Engineer: The target is an acyl carrier protein from Eubacteriales: MSQEIEFKNIVAQYSKVKPEEMTGEMRFREDLGFTSLDFMSFLGELEDTFDIELDENEVTKITTLEEALKLLEELQ
The starting minibinder is: SELRERVREFKELLLELIARFAARNGDEKKKERLTKFVNRFFAWGNVDDENEEVVEATLDELLDKVAEAFPDDPEAFREEKDELLAEVFN

Here is the predicted structure of the unmutated complex.
């Protein structure tokens, strides 16, 4: 399964937007309906799924799907 | 403020609670994940409100989420949760 497809499937656990409808410019809070607690849970699930450790200084700057995906890809 | 000091104490007690419950199951990975989750939650300013009712509701939501990680001990964890909330909010 591609990394991007798996990423979108995780996002879909917290949003009504289906993976195939997601675009990079979609914002976690405004477009996908994430609460702060959702976002914290999502980050933890990303770290577990992809066996990575996200830098707190970088994750606080994330607003959109492409920003999160780019950070994930840089750590792979 | 006194509310901010009690919230800091709550965080420390919650981390100790997580450690105790994870140790009962021998699950060091869960301890690490929940500790990071809690630290991240507080670092993002989710409890920086001066309204005690808002802070209490926010901490209750956090506790409910952490409780989901310990499904084998729901009554024991819930008792500790109630004690933590009472300590902060009496």

Analyst: All structures and binding changes here are computed by a model, not measured.

Engineer: How does Phe37Gln, in the binder's second helix, affect the favourability of binding?

Analyst: Predicted favourability goes up. Phe37 lies against target Leu37, Met40 and Ser41, while glutamine keeps only Met40. The pose shifts, and the binder's Trp44 backbone gains a hydrogen bond to target Arg29, so repositioning may explain the gain. This becomes the working design.

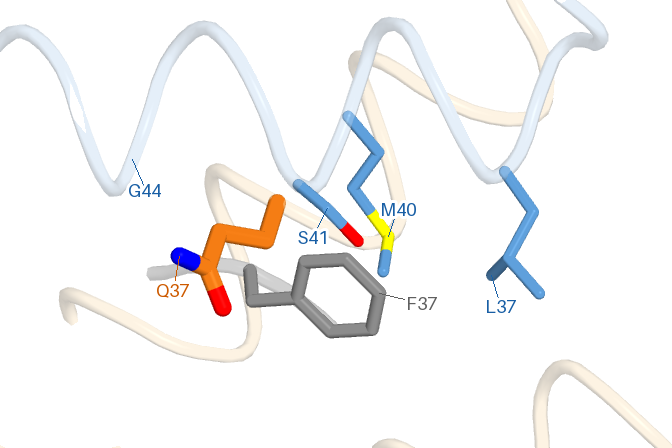
Phe37Gln near target Leu37, Met40 and Ser41, with the old side chain gray, the new one orange and target residues blue. Each close-up shows one of several predicted models, with close polar atoms joined by dashes; the description keeps to bonds found in a majority of the models.

Engineer: Is Trp44Leu, further along that helix, a stronger or weaker binder?

Analyst: Far weaker, by prediction. Tryptophan spreads across target Phe28, Arg29, Phe34, Thr35, Ser36 and Phe39. With leucine the model finds no reliable arrangement, suggesting this pose depends on the large ring.

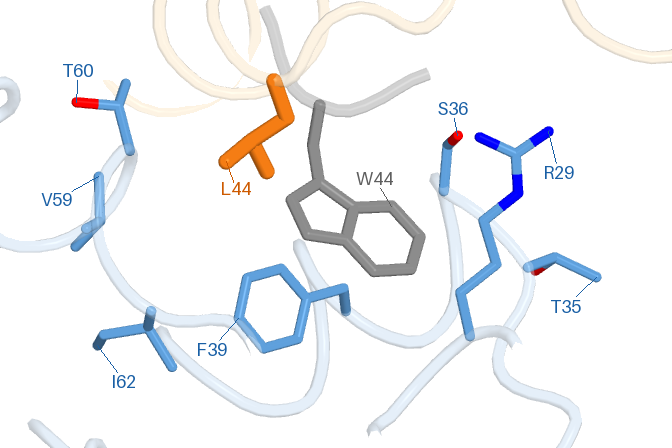
Trp44Leu near target Arg29, Ser36 and Phe39.

Engineer: Would Arg33Lys, Arg40Phe and Trp44Leu together, all in that helix, be a step backward?

Analyst: No, a predicted step forward, and all are kept. Lys33 preserves the salt bridge to target Asp48. Phe40 trades arginine's bridges to target Glu47 and Glu56 for packing across Leu43, Leu54, Asp55, Glu56 and Val59. Leu44 meets target Phe39, Val59 and Thr60. Leucine's value evidently depends on context, perhaps on the new ring nearby.

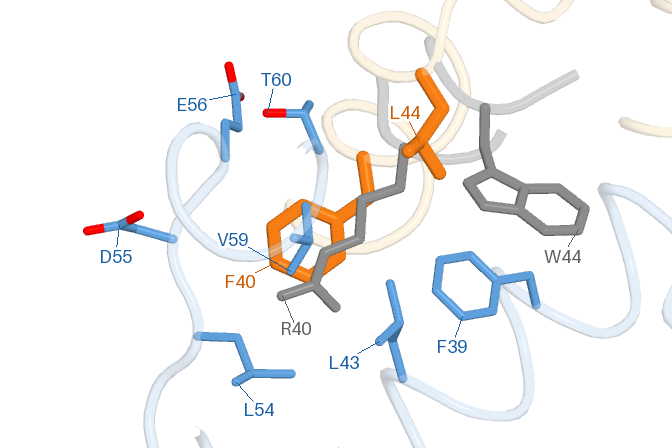
Arg40Phe and Trp44Leu near target Phe39, Leu43 and Val59.

Engineer: Tighter or looser after Gly45Glu, in the following loop?

Analyst: Tighter in the model, so it stays. Glycine has no lasting contact, whereas glutamate rests against target Ser36 and hydrogen-bonds to it, taking over from the binder's Asn46. The Leu44 backbone also gains a bond to target Arg29.

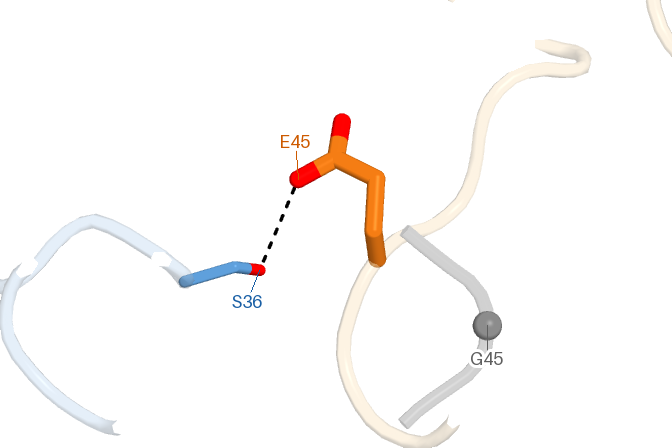
Gly45Glu beside target Ser36.

Engineer: What do Glu45Lys and the third-helix substitution Glu61Met do to binding?

Analyst: Predicted favourability goes down. Met61 adds packing against target Leu37, but Lys45 only grazes target Ser36, and the Leu44 backbone loses target Arg29. The missing hydrogen bonds may be the cost.

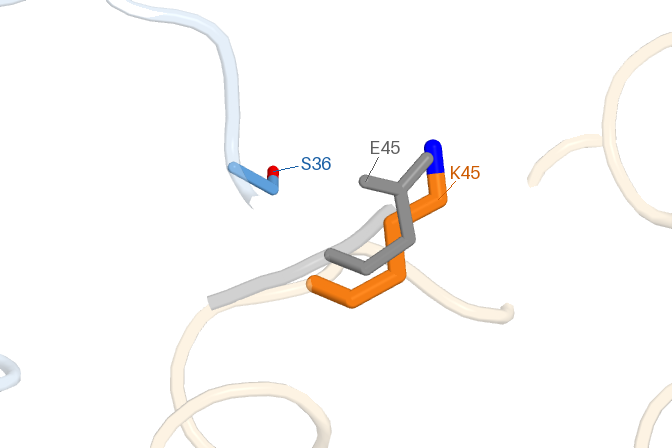
Glu45Lys beside target Ser36.

Engineer: Is Gln37Leu with Phe40Arg stronger or weaker than the working design?

Analyst: Much weaker, as modelled. Leu37 still touches target Met40 but cannot hydrogen-bond to its backbone, as Gln37 now does. Arg40 forms salt bridges with target Glu47 and Glu56 yet gives up Val59. Either substitution could be responsible.

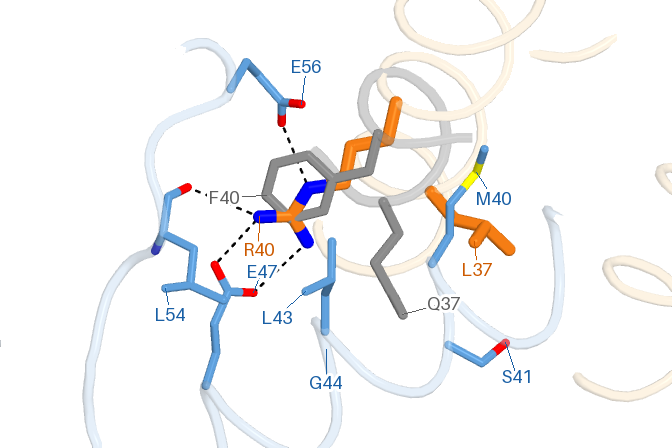
Gln37Leu and Phe40Arg near target Met40, Glu47 and Glu56.

Engineer: Would Leu44Ile be a setback?

Analyst: More like standing still, computationally, so leucine remains. Isoleucine keeps target Phe39 and the backbone bond to Arg29, while losing Thr60 and replacing the Ser36 bond with packing. A similarly sized hydrophobe seems to serve equally well.

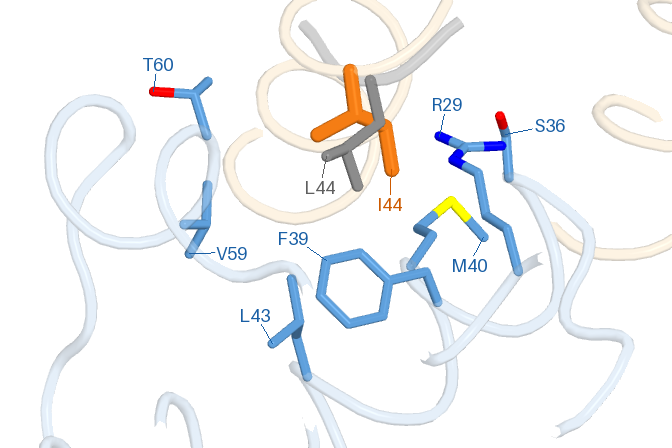
Leu44Ile near target Arg29, Ser36 and Phe39.

Engineer: Tighter or looser with Lys33Ser, Gln37Ile and Asn39Lys, all in the second helix?

Analyst: Far looser in prediction, with no dependable placement. Serine cannot reproduce Lys33's salt bridges to target Glu47 and Asp48, and isoleucine lacks Gln37's hydrogen-bonding amide. Asn39 only brushes target Glu56 beforehand. The effects cannot be separated.

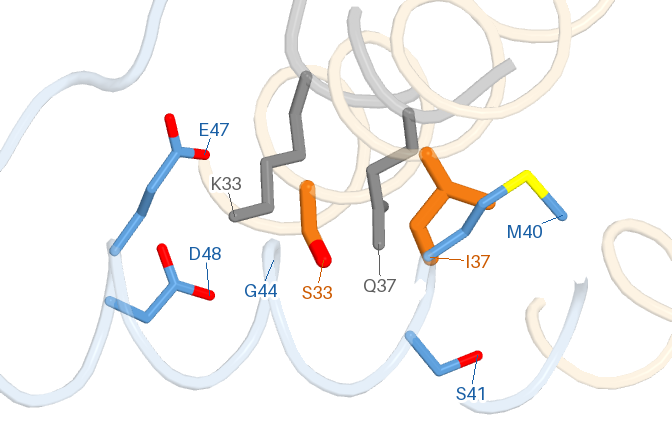
Lys33Ser and Gln37Ile near target Met40, Glu47 and Asp48.

Engineer: How does binding respond to Gln37Glu with Leu44Gln?

Analyst: Computed favourability falls sharply. Glu37 loses the bond to target Met40's backbone and brings negative charge toward an acidic surface. Gln44 bonds to target Val59's backbone but puts a polar group against Phe39. Both are plausible penalties.

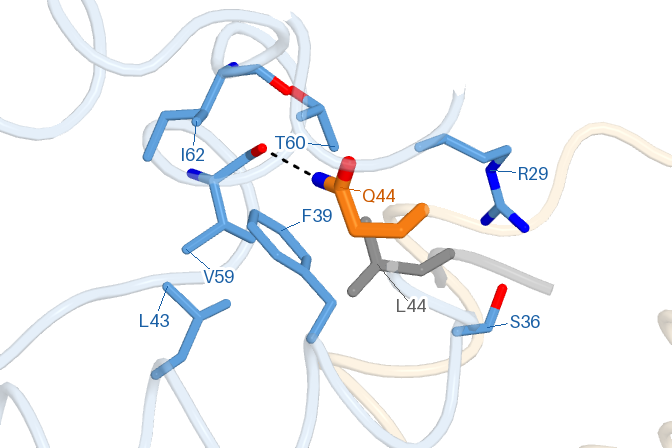
Leu44Gln near target Phe39 and Val59.

Engineer: Stronger or weaker with Lys33Leu, Val38Ser and Leu44Ala, again in the second helix?

Analyst: The prediction is much weaker. Leu33 forfeits the bridges to target Glu47 and Asp48, and Ser38 loses valine's faint touch on target Met40. Ala44 keeps its backbone bonds but no longer reaches target Thr60. Lost charge pairing and reduced bulk may both matter.

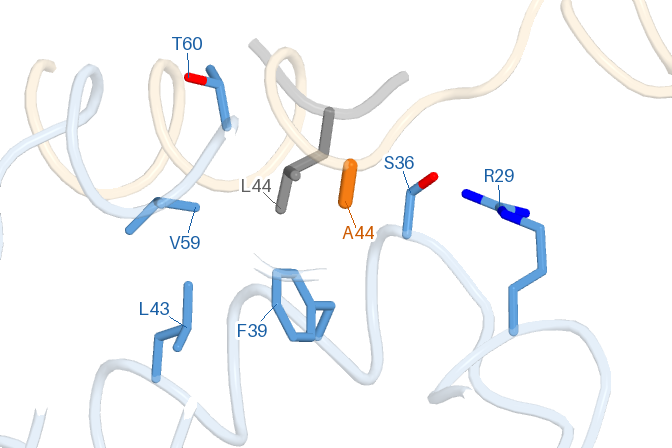
Leu44Ala near target Phe39 and Thr60.

Engineer: Is Glu61Lys a step backward?

Analyst: No, predicted binding holds about level, and Glu61 stays. Either side chain only skims target Leu37, so charge seems unimportant here.

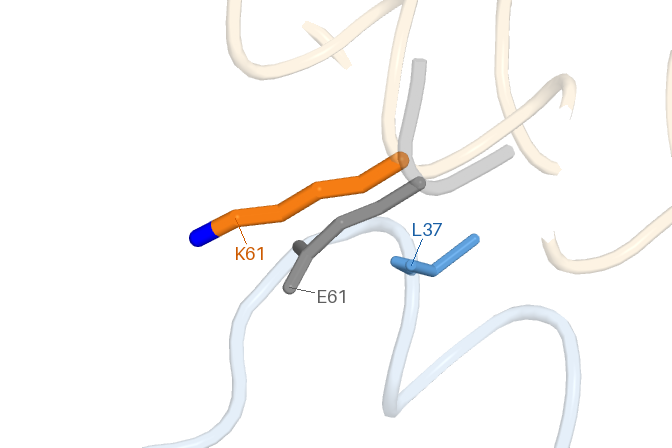
Glu61Lys beside target Leu37.

Engineer: Tighter or looser after Phe41Leu, in the second helix, with Glu45Ala?

Analyst: Considerably looser, the model says. Leu41 meets the same target residues as phenylalanine, Ser36, Leu37 and Met40, with a smaller surface. Ala45 loses the hydrogen bond to target Ser36. That is the clearer loss, though neither is isolated.

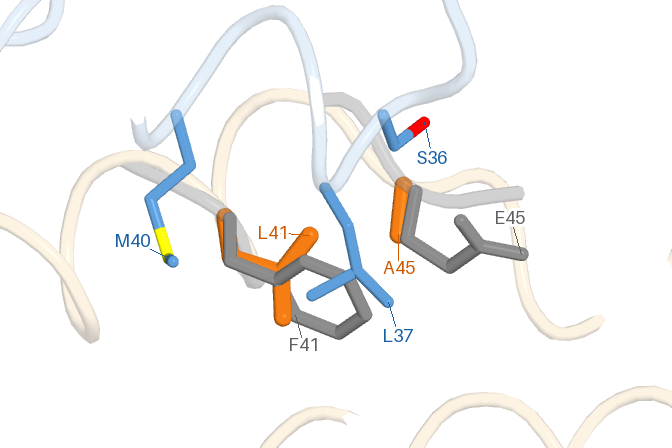
Phe41Leu and Glu45Ala near target Ser36, Leu37 and Met40.

Engineer: How does Glu61Met alone affect binding?

Analyst: Predicted favourability is essentially unaffected, so it is not adopted. Methionine settles against target Leu37 without apparent benefit. This points to Glu45Lys as the liability in their earlier pairing.

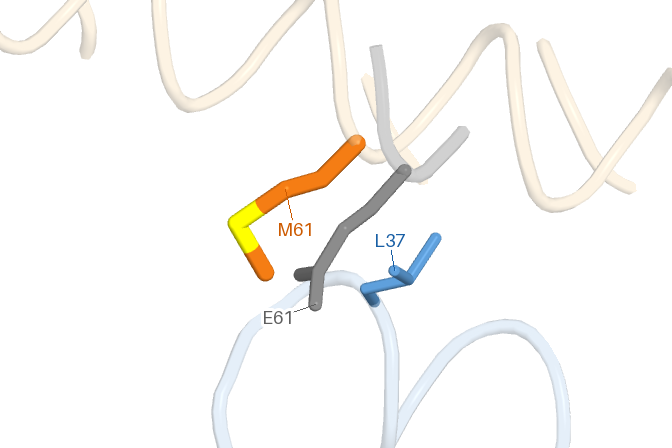
Glu61Met beside target Leu37.

Engineer: Is the candidate with Lys33Arg, Phe40Leu and Phe41Trp stronger or weaker?

Analyst: Neither; it is predicted to bind about equivalently, leaving the working design unchanged. Arg33 retains the bridges to target Glu47 and Asp48. Leu40 keeps target Leu43 and Val59 while moving toward Phe39 and Thr60, and Trp41 keeps phenylalanine's partners. Preserving each position's chemical character probably explains the tolerance.

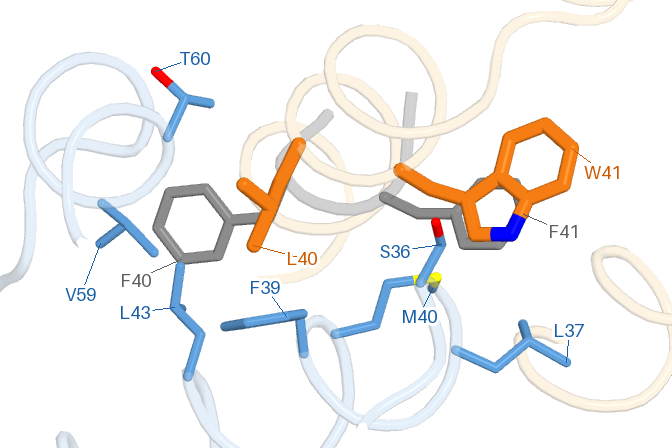
Phe40Leu and Phe41Trp near target Leu37, Met40, Leu43 and Val59.

Engineer: Would the second-helix substitutions Val38Met, Ala43Lys and Leu44His set things back?

Analyst: Yes, predicted binding worsens greatly, and no convincing complex emerges. Beforehand, Val38 grazes target Met40, Ala43 sits against Glu56, and Leu44 meets Phe39 and Thr60. Longer side chains might crowd the interface, or histidine might be too polar beside target Phe39.

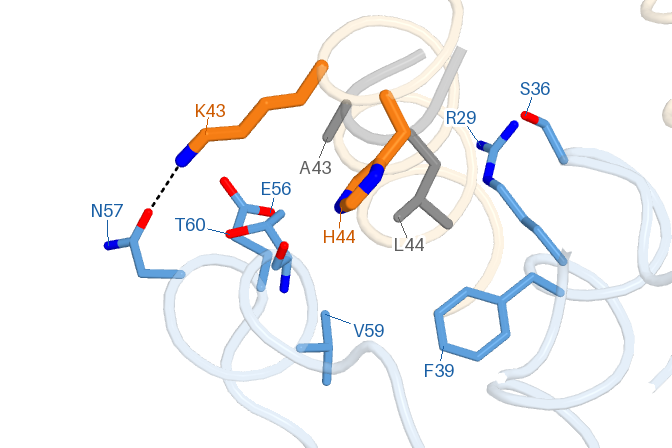
Ala43Lys and Leu44His near target Phe39, Glu56 and Thr60.

Engineer: Tighter or looser with Phe40Val plus Leu62Asn and Lys65Leu in the third helix?

Analyst: Much looser as computed, without a trustworthy pose. Valine is probably too short to span target Leu43 and Val59. Asparagine replaces Leu62's nonpolar contact with target Leu37 and Met40, and Lys65, also against that Leu37, changes too. Blame cannot be assigned individually.

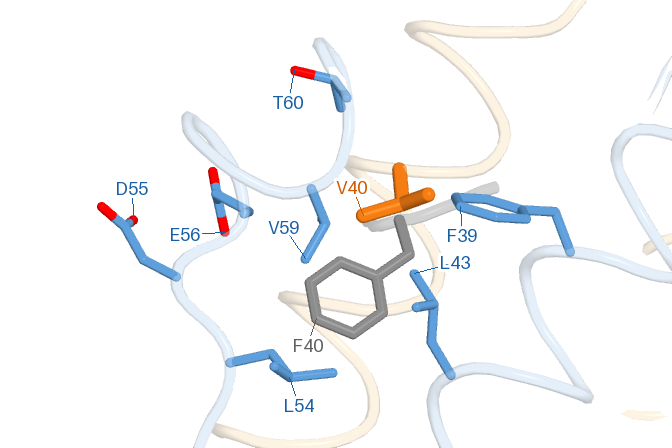
Phe40Val near target Leu43, Leu54 and Val59.

Engineer: What happens with Leu14Ala, in the first helix, and Val47Phe, in the loop after the second?

Analyst: Predicted favourability rises, and both join the working design. Neither position touches the target consistently, before or after, so contacts do not explain the gain.

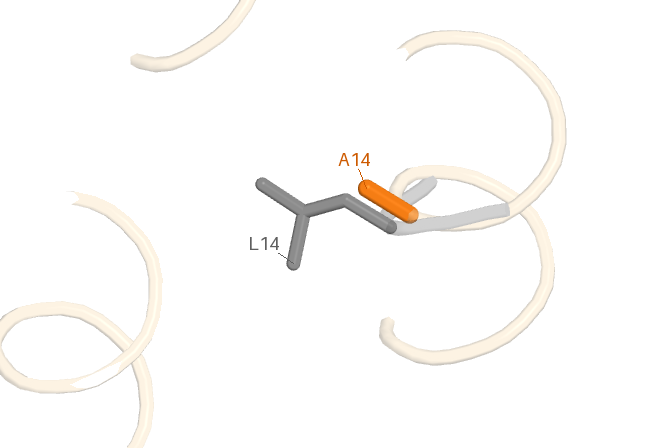
Leu14Ala, with no target residue close enough to draw.

Engineer: Stronger or weaker with Phe40Lys, Glu45Asp and the fourth-helix substitution Pro74Ala?

Analyst: Far weaker in the model. Lys40 bridges to target Glu47 but abandons the packing across Leu43 and Val59, while the binder's Lys36 loses its own bridge to Glu47. Asp45 keeps the bond to target Ser36, and position 74 is outside the interface. Losing the ring is the likeliest cause, though it is not isolated.

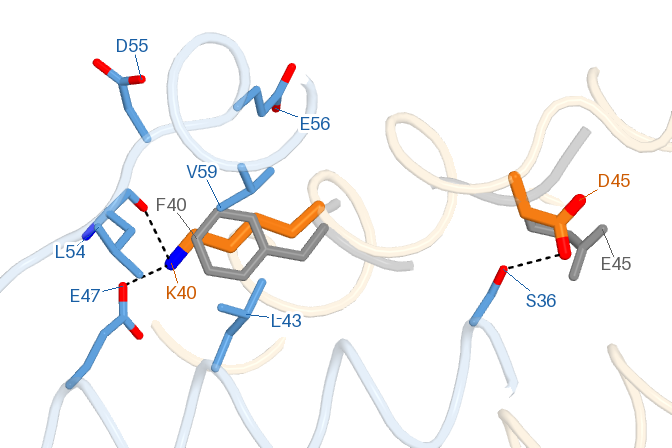
Phe40Lys and Glu45Asp near target Ser36, Leu43, Glu47 and Val59.

Engineer: Would Leu44Phe with Lys65Arg be a step backward?

Analyst: Yes, modelled binding worsens. Phe44 extends beyond target Phe39 to Leu43, Val59 and Thr60. Where Lys65 only brushes target Met40 and Ser41, arginine engages Leu37, Asp38, Met40 and Ser41. These added contacts leave the decline unexplained.

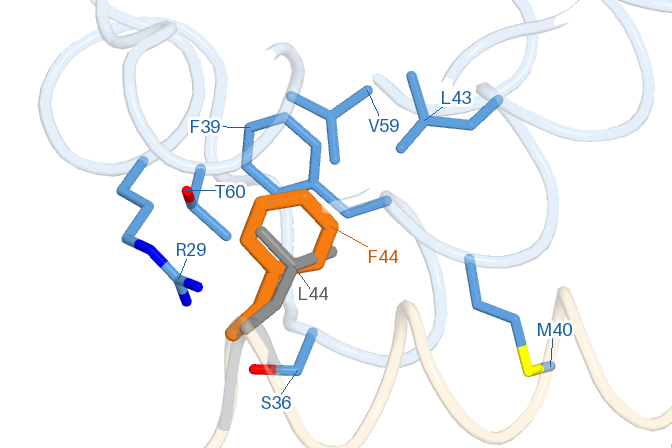
Leu44Phe near target Phe39, Leu43, Val59 and Thr60.

Engineer: Which design comes out best overall?

Analyst: The one carrying Leu14Ala, Arg33Lys, Phe37Gln, Arg40Phe, Trp44Leu, Gly45Glu and Val47Phe. It has a confidently modelled interface and is predicted to bind far better than the start: SELRERVREFKELALELIARFAARNGDEKKKEKLTKQVNFFFALENFDDENEEVVEATLDELLDKVAEAFPDDPEAFREEKDELLAEVFN

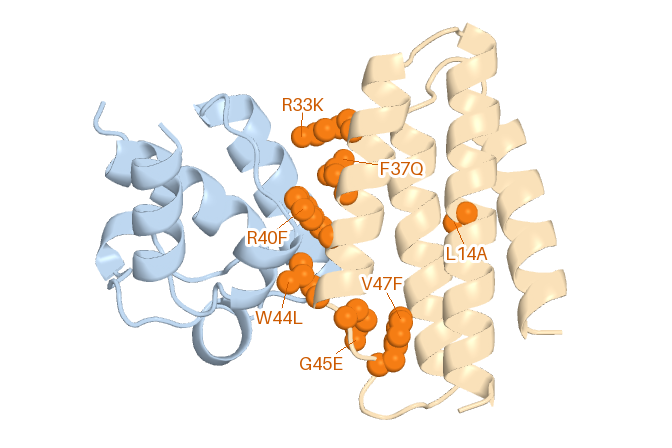
The final complex, with the target pale blue, the binder pale orange and side chains that differ from the start as orange spheres.

Engineer: What does this target want from a binder?

Analyst: The predictions favor a helix with a hydrophobic centre and polar flanks. In the centre, they prefer phenylalanine or perhaps leucine at binder position 40, against target Leu43 and Val59; an aromatic at 41, against Leu37 and Met40; and, alongside Phe40, leucine or isoleucine at 44, against Phe39. Binder Leu62 adds nonpolar support, while 61 is permissive.

On the flanks, they favor positive residues at binder positions 33 and 36, facing target Glu47 and Asp48, glutamine at 37 beside Met40, and glutamate at 45 to hydrogen-bond with Ser36.

They disfavor lysine at 45 and, on evidence from combined substitutions, charged or short residues at 40, polar or tiny ones at 44, and removing the charge at 33. Extra contacts alone do not guarantee better predicted binding.